Substitutions in a minibinder against a Burkholderia protein-tyrosine-phosphatase

The target was a low molecular weight protein-tyrosine-phosphatase from an unclassified Burkholderia.

Target sequence: MNSILVLCEGNVCRSPMAGAILQDKLPQIVVHTAGIRPMIGQPADPVAVGLMAERNLDISLHRAKLLNREKVVAAAVIFVMERWQEQVVLNSFPLARGKVFCLGRDQSSDIPDPYKLGLDAFVKSLSLIDAGVDKWLGPLTHLFKRAQ

Starting binder sequence: MDKEVKEKIRKFLSALLEFMEEYKDADKETLEDYYRMIVNLFFAGDEEAMAFFRELLKELEEIDFEELQKDIKKFVDYIFELYKKYKQ

Structure prediction before any mutation:
Amino acid sequence: MNSILVLCEGNVCRSPMAGAILQDKLPQIVVHTAGIRPMIGQPADPVAVGLMAERNLDISLHRAKLLNREKVVAAAVIFVMERWQEQVVLNSFPLARGKVFCLGRDQSSDIPDPYKLGLDAFVKSLSLIDAGVDKWLGPLTHLFKRAQ
Amino acid sequence: MDKEVKEKIRKFLSALLEFMEEYKDADKETLEDYYRMIVNLFFAGDEEAMAFFRELLKELEEIDFEELQKDIKKFVDYIFELYKKYKQ
């Protein structure tokens, strides 16, 4: 119950970037990523790798993983990129109820899938990821300190 | 049994007060998300308590946090009685 789980559909674009940024900003908390319909075993998208490398964050060893019950149980907080993903997770894993949050909810928008849409799409999604992480950072720090 | 549940409610309300004080400028949707996270932290694994405290969230805007801060024990006793009725 001491981890954050970050989900997207493929686990190659959005969640590897969001997971790396969260892990960097919250070194005391274990951050995992997975996909709802992942390209299992595939590395992060080269554009995502490049964007993270520009921030000195290395996701080159990332491999896409399938969401499973064990990851859901272990997570104290589960972030999704889009509101429809929340429903899919809850349908497959009812035990996730109460733990699932949209990373970008405060922005009043989903974080769009940039897959195969080019650098501008990745930069837009990354900007929304940054905004979401910034909004959640204080609360996450506070909550995990109390859990200790 | 009553003592343990009341203590959990007290810890929950104390955490809620601290959170509201620190994040009072956040928008409504954000505050609702934070409340759901606090409920999960305190009551995970107890589906009945989770359901009850999620419903209590709907009354969040009607909670007088200044009164809660002044007399947390009164609110603990009140919420405990509501929780007992909910479980029946």

All structures and binding outcomes described here were computed, and none was measured.

1. The first mutant, A15E/M37E, was predicted to bind more weakly than the starting design, which served as the baseline. Binder A15, in helix 1, had rested against target R146, while M37, in helix 2, had lain among target V77, F101, W136, L140 and L143. The mutant could not be placed reliably on the target. Burying a carboxylate in that hydrophobic patch was a likely cost, although the substitutions were not tested separately.

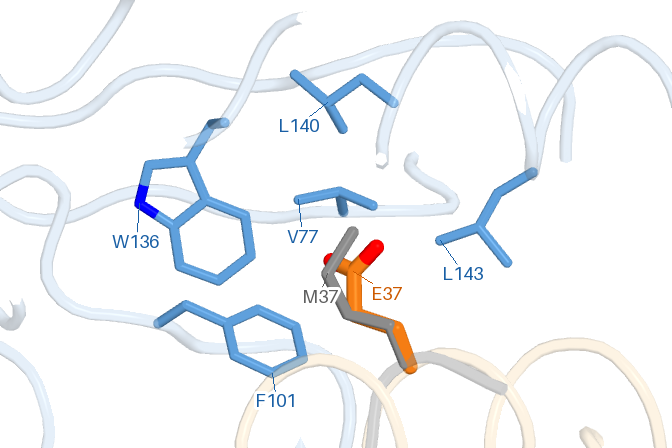
M37E overlaid on the earlier pose beside target V77, F101, W136, L140 and L143, with the old side chain gray, the new one orange and target residues blue. In every panel, a dashed line is a polar contact in that particular model; the text counts only contacts that most of the models share.

2. Owing to Y34H, the modelled complex weakened. The tyrosine, in binder helix 2, had hydrogen-bonded to the backbone of target K135 and packed against W136 and P139. No dependable pose emerged for the mutant. Histidine, being shorter and more polar, probably could not supply the same combination of reach and packing.

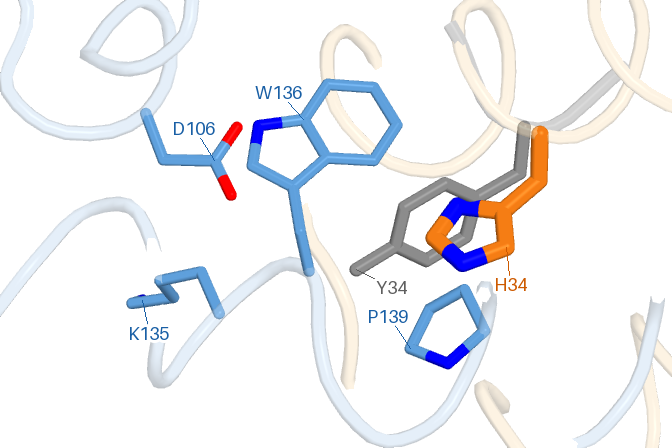
Y34H overlaid on the earlier pose, with target D106, K135, W136 and P139.

3. Y34E also compared unfavorably with the baseline in predicted binding, and its placement was again uncertain. Glutamate offered no ring to lay against target W136 and P139 and, when charged, no hydrogen to donate to the K135 backbone. Both replacements thus suggested a site suited to tyrosine itself.

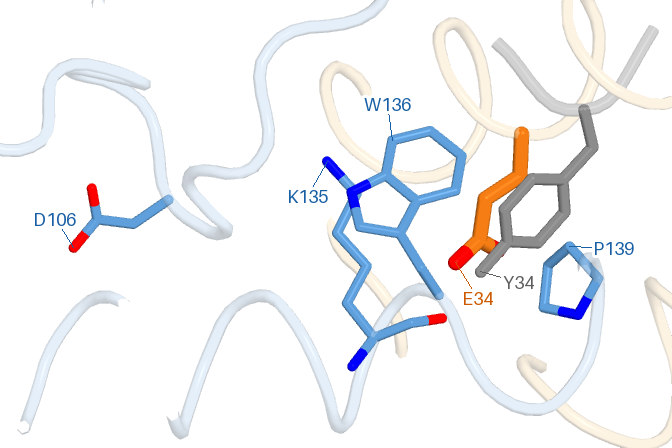
Y34E with target D106, K135, W136 and P139.

4. With A15Y/F19H, the binder was expected to bind less tightly. In helix 1, A15 had touched target R146 and F19 had packed on target P139. Crowding by the tyrosine or the greater polarity of the histidine could have been responsible, but without a trustworthy pose or single mutants the two could not be distinguished.

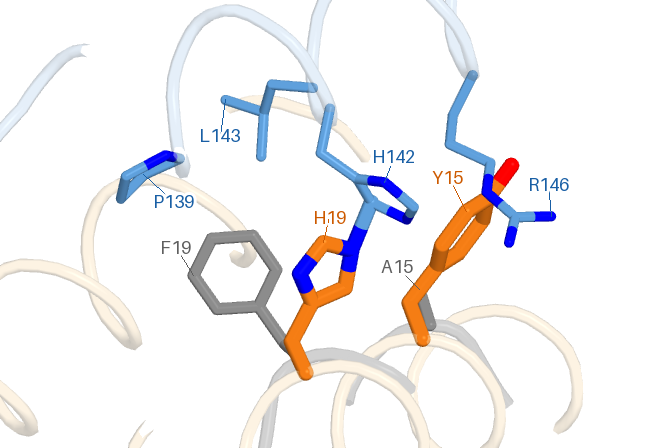
A15Y/F19H with target P139, H142, L143 and R146.

5. According to the prediction, L41F would make binding stronger. The leucine in binder helix 2 had reached only target L143, whereas phenylalanine also met A76, F144 and A147, apparently filling a nonpolar site more completely. Elsewhere, hydrogen bonds appeared between the binder's K11 backbone and target R146, and between binder E18 and target H142. This mutant became the baseline.

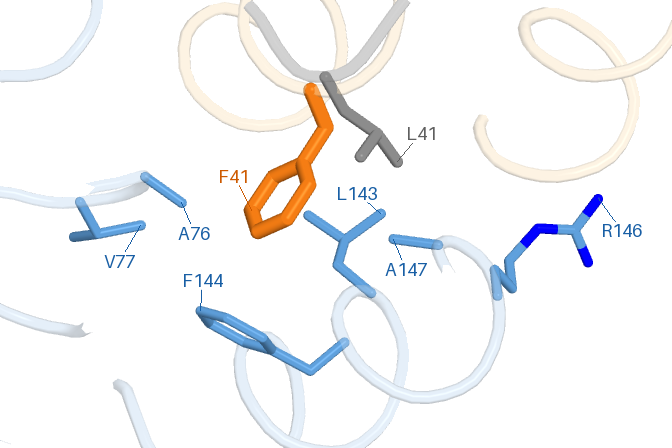
L41F with target A76, V77, L143, F144, R146 and A147.

6. N40G strengthened the modelled complex and was carried forward. The asparagine in binder helix 2 had hydrogen-bonded to the backbone of target A76 and packed on G98 and K99, while glycine merely grazed G98. Removing the side chain may have let the binder settle differently: its D33, M37 and A44 gained contact with target K135, F79 and K99, respectively. Binder R54 also ceased to lie close to the similarly charged target R97.

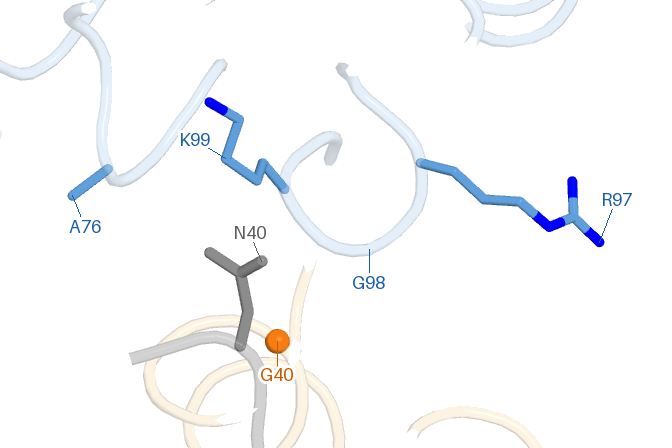
N40G with target A76, R97, G98 and K99.

7. The reversion F41L fell below the baseline in predicted binding. Leucine kept contact with target A76 and L143 but did not reach A147. The advantage of phenylalanine therefore held with glycine at binder position 40, consistent with the larger ring covering more nonpolar surface.

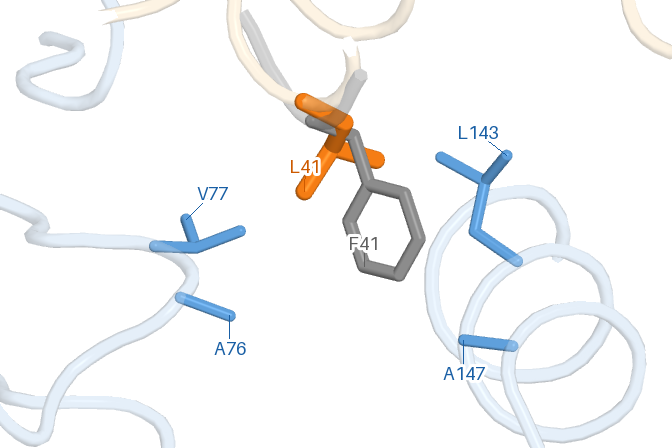
F41L with target A76, V77, L143 and A147.

8. With F19Y/E47F, the binder was expected to bind about as tightly as before, and the baseline was kept. Binder Y19 preserved the packing on target P139, H142 and L143 and added a hydrogen bond to the P139 backbone. In helix 3, F47 still lay against target R97 but could not form the glutamate's salt bridge. The gain and loss may have cancelled, or both may have mattered little.

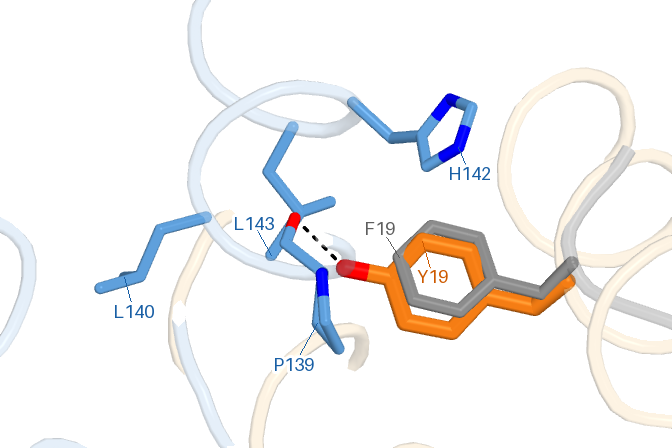
F19Y with target P139, L140, H142 and L143.

9. On the prediction, A44G would make no appreciable difference to binding, and it was not adopted. The alanine, in the loop after binder helix 2, had packed on target K99. Glycine only brushed M1, R97 and K99 of the target, but the neighboring binder G45 gained a hydrogen bond between its backbone and that of R97. A small packing contact seemed to have been exchanged for a polar one of similar value.

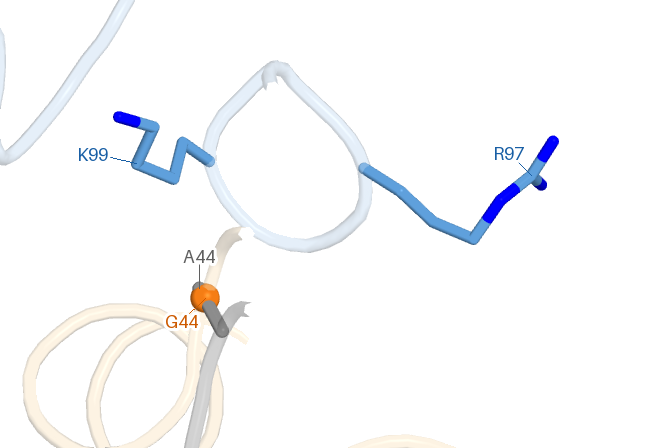
A44G with target R97 and K99.

10. I38L/E47P left the modelled complex about as stable as before, so the baseline stood. Leucine at binder position 38, in helix 2, packed on target L143 as isoleucine had, a conservative exchange between nonpolar residues. P47 made no lasting contact with the target. The salt bridge to target R97 had again been lost without an evident net penalty, suggesting that it was dispensable.

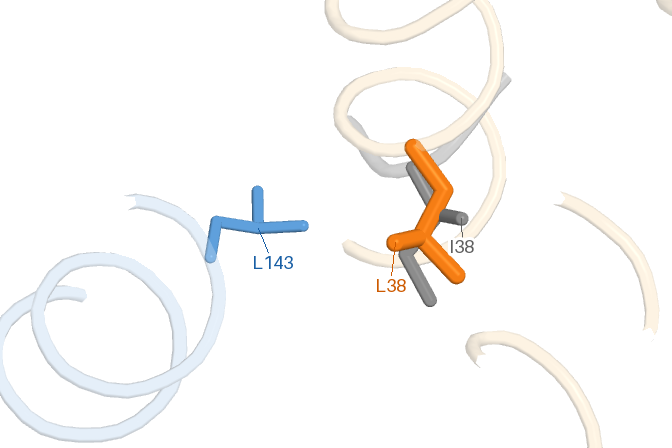
I38L with target L143.

11. E18W/F19Y was roughly equivalent to the baseline in predicted binding and was set aside. In binder helix 1, W18 gave up the glutamate's salt bridge with target R146 and packed on H142. Y19 again hydrogen-bonded to the backbone of target P139, but this time lost contact with L143. In neither pairing had the added hydroxyl brought a net benefit.

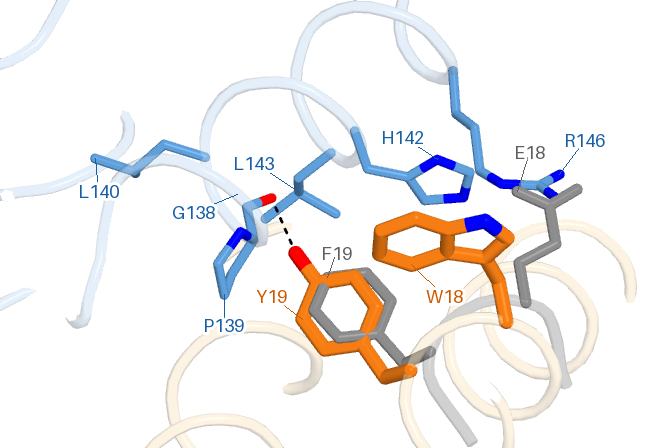
E18W/F19Y with target G138, P139, L140, H142, L143 and R146.

12. With M37D/M50Y, the binder was expected to bind far less tightly, and no reliable pose was obtained. Binder M37 had been surrounded by target V77, F79, F101, W136, L140 and L143, whereas M50, in helix 3, had touched only G98. As in the first mutant, a charge directed into the hydrophobic patch was the likeliest cause, though the bulky tyrosine may have contributed.

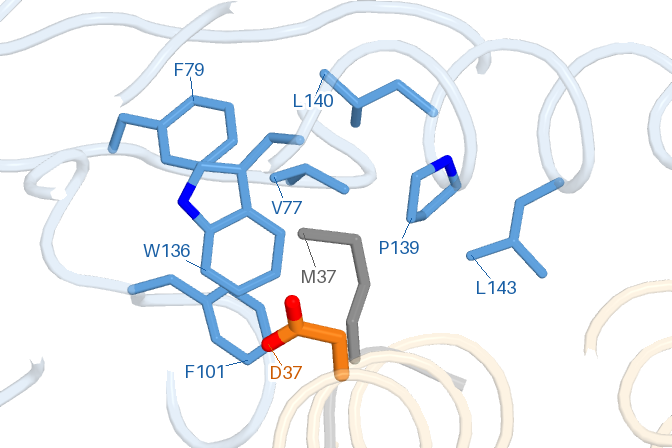
M37D overlaid on the earlier pose, with target V77, F79, F101, W136, P139, L140 and L143.

13. The prediction indicated that E18H/R36K would strengthen binding, and the pair entered the baseline. Binder H18 both packed against and hydrogen-bonded to target H142, in place of the salt bridge with R146. Position 36, in helix 2, made only glancing contact with the target as either arginine or lysine. The contacts pointed toward the histidine, which combined a ring with a hydrogen bond where tryptophan had only packed, but its effect was not isolated.

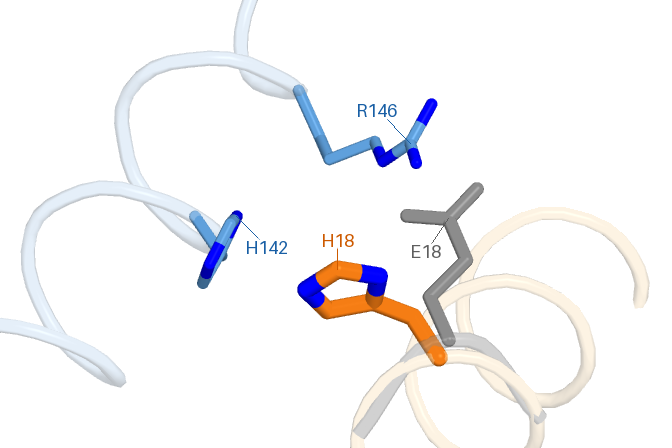
E18H with target H142 and R146.

14. Owing to E29F/Y34F, the modelled complex weakened greatly, and the binder shifted on the target. E29, in binder helix 2, had packed on target Q107 and hydrogen-bonded to its backbone. F29 instead occupied target K135, W136 and P139, the former site of binder Y34, while F34 lacked the hydroxyl for the K135 backbone and scarcely reached P139. Binder D33 also lost its salt bridge with K135. The lost polar anchors and competition between the rings were both plausible causes.

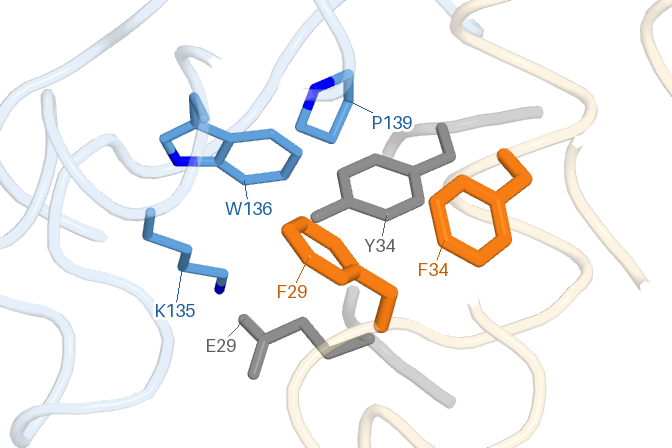
E29F/Y34F with target K135, W136 and P139, the old binder overlaid on the new pose.

15. S14E/E47R surpassed the baseline in predicted binding and replaced it. In binder helix 1, S14 had made no persistent contact, and E14 only just reached target R146. R47 lost the salt bridge with target R97 and found no stable partner. A loose attraction between E14 and R146 was conceivable, but the contacts did not explain the improvement.

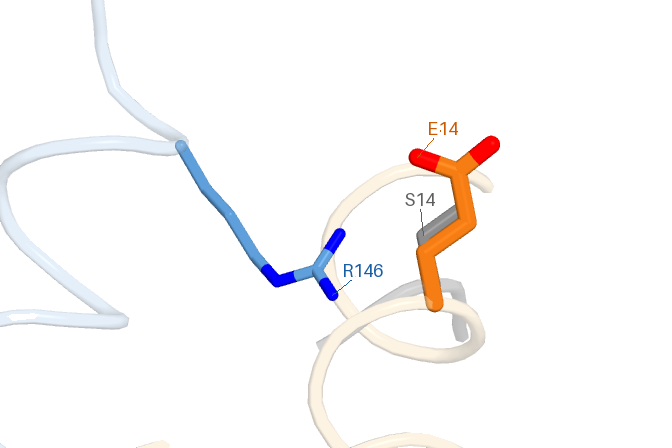
S14E with target R146.

16. With R47P, the binder was expected to bind less tightly, and arginine was retained. Neither residue held a steady contact with the target, so the interface offered no explanation. Proline might have disturbed binder helix 3, but it had been tolerated in place of glutamate alongside I38L, so the result could equally have reflected a benefit of arginine.

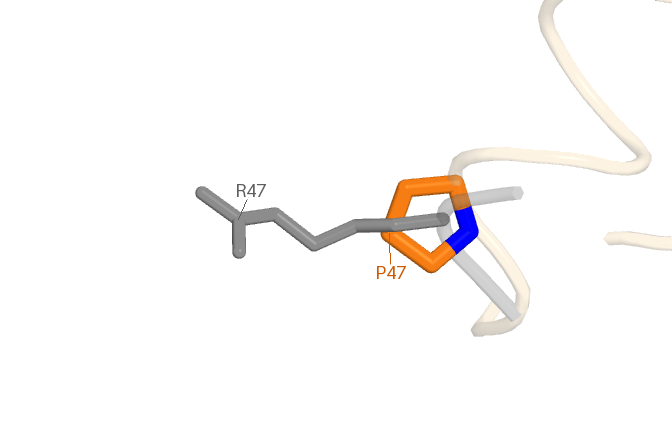
R47P, with no target residue near enough to be drawn.

17. On this prediction, Y35W/M50I would weaken binding, and neither substitution was kept. Binder position 35, in helix 2, had no sustained target contact with either ring. I50 packed on target R97 where methionine had skimmed G98, and binder D33 lost its hydrogen bond to target Q107. That loss, or altered packing within the binder, may have mattered, but the cause remained unclear.

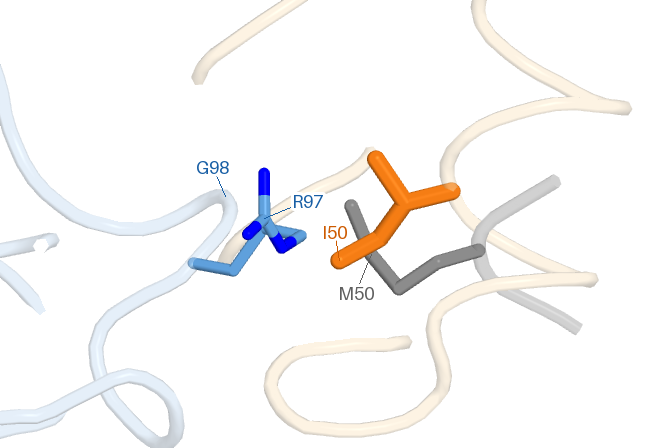
M50I with target R97 and G98.

18. H18D/F41L made the modelled complex much weaker, and the baseline was unchanged. Binder D18 still touched target H142 and formed a salt bridge with R146, but lost the histidine's hydrogen bond. L41 no longer reached target F144 or A147, and binder E29 and D33 lost contacts with target Q107. Since F41L alone had already been unfavorable, it probably accounted for part of the decline, which the new salt bridge did not offset.

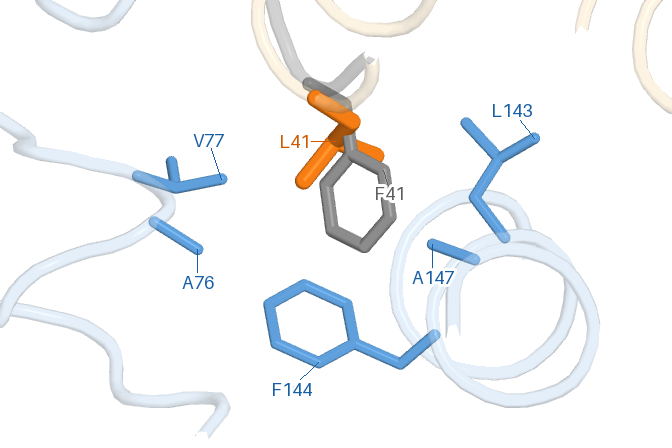
F41L with target A76, V77, L143, F144 and A147.

The best design overall was the fifteenth mutant, carrying S14E/E18H/R36K/N40G/L41F/E47R relative to the start. It was predicted to bind far better than the starting design, with a confidently modelled interface.

Final binder sequence: MDKEVKEKIRKFLEALLHFMEEYKDADKETLEDYYKMIVGFFFAGDREAMAFFRELLKELEEIDFEELQKDIKKFVDYIFELYKKYKQ

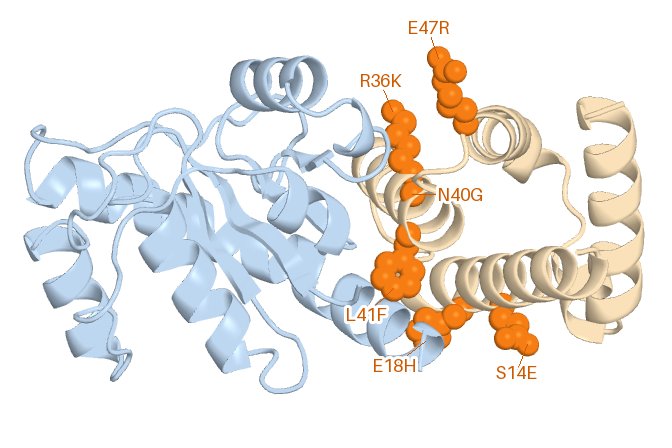
The whole final complex, with the target pale blue, the binder pale orange and side chains that differ from the start as orange spheres.

Taken together, the predictions favored a binder whose helix 2 covered the target's hydrophobic surface. Methionine at binder position 37 lay against target V77, F101, W136, P139 and L143, and phenylalanine at 41 reached A76, L143, F144 and A147. Isoleucine or leucine served at 38. Tyrosine was preferred at 34, where it joined ring packing to a hydrogen bond with the target's K135 backbone, and glycine was preferred to asparagine at 40.

Around this core, the favored design placed binder E29 and D33 against target Q107, with D33 also pairing with K135. In helix 1, phenylalanine or tyrosine at 19 and tyrosine at 23 covered target P139, and histidine at 18 engaged H142. Binder E14, K36 and R47 accompanied predicted gains without a clear role, and the salt bridges from positions 18 and 47 to target R146 and R97 appeared dispensable. The clearest changes to avoid were replacing binder Y34, shrinking F41 to leucine, putting proline in place of R47 and, on the evidence of double mutants, introducing an acidic side chain at position 37.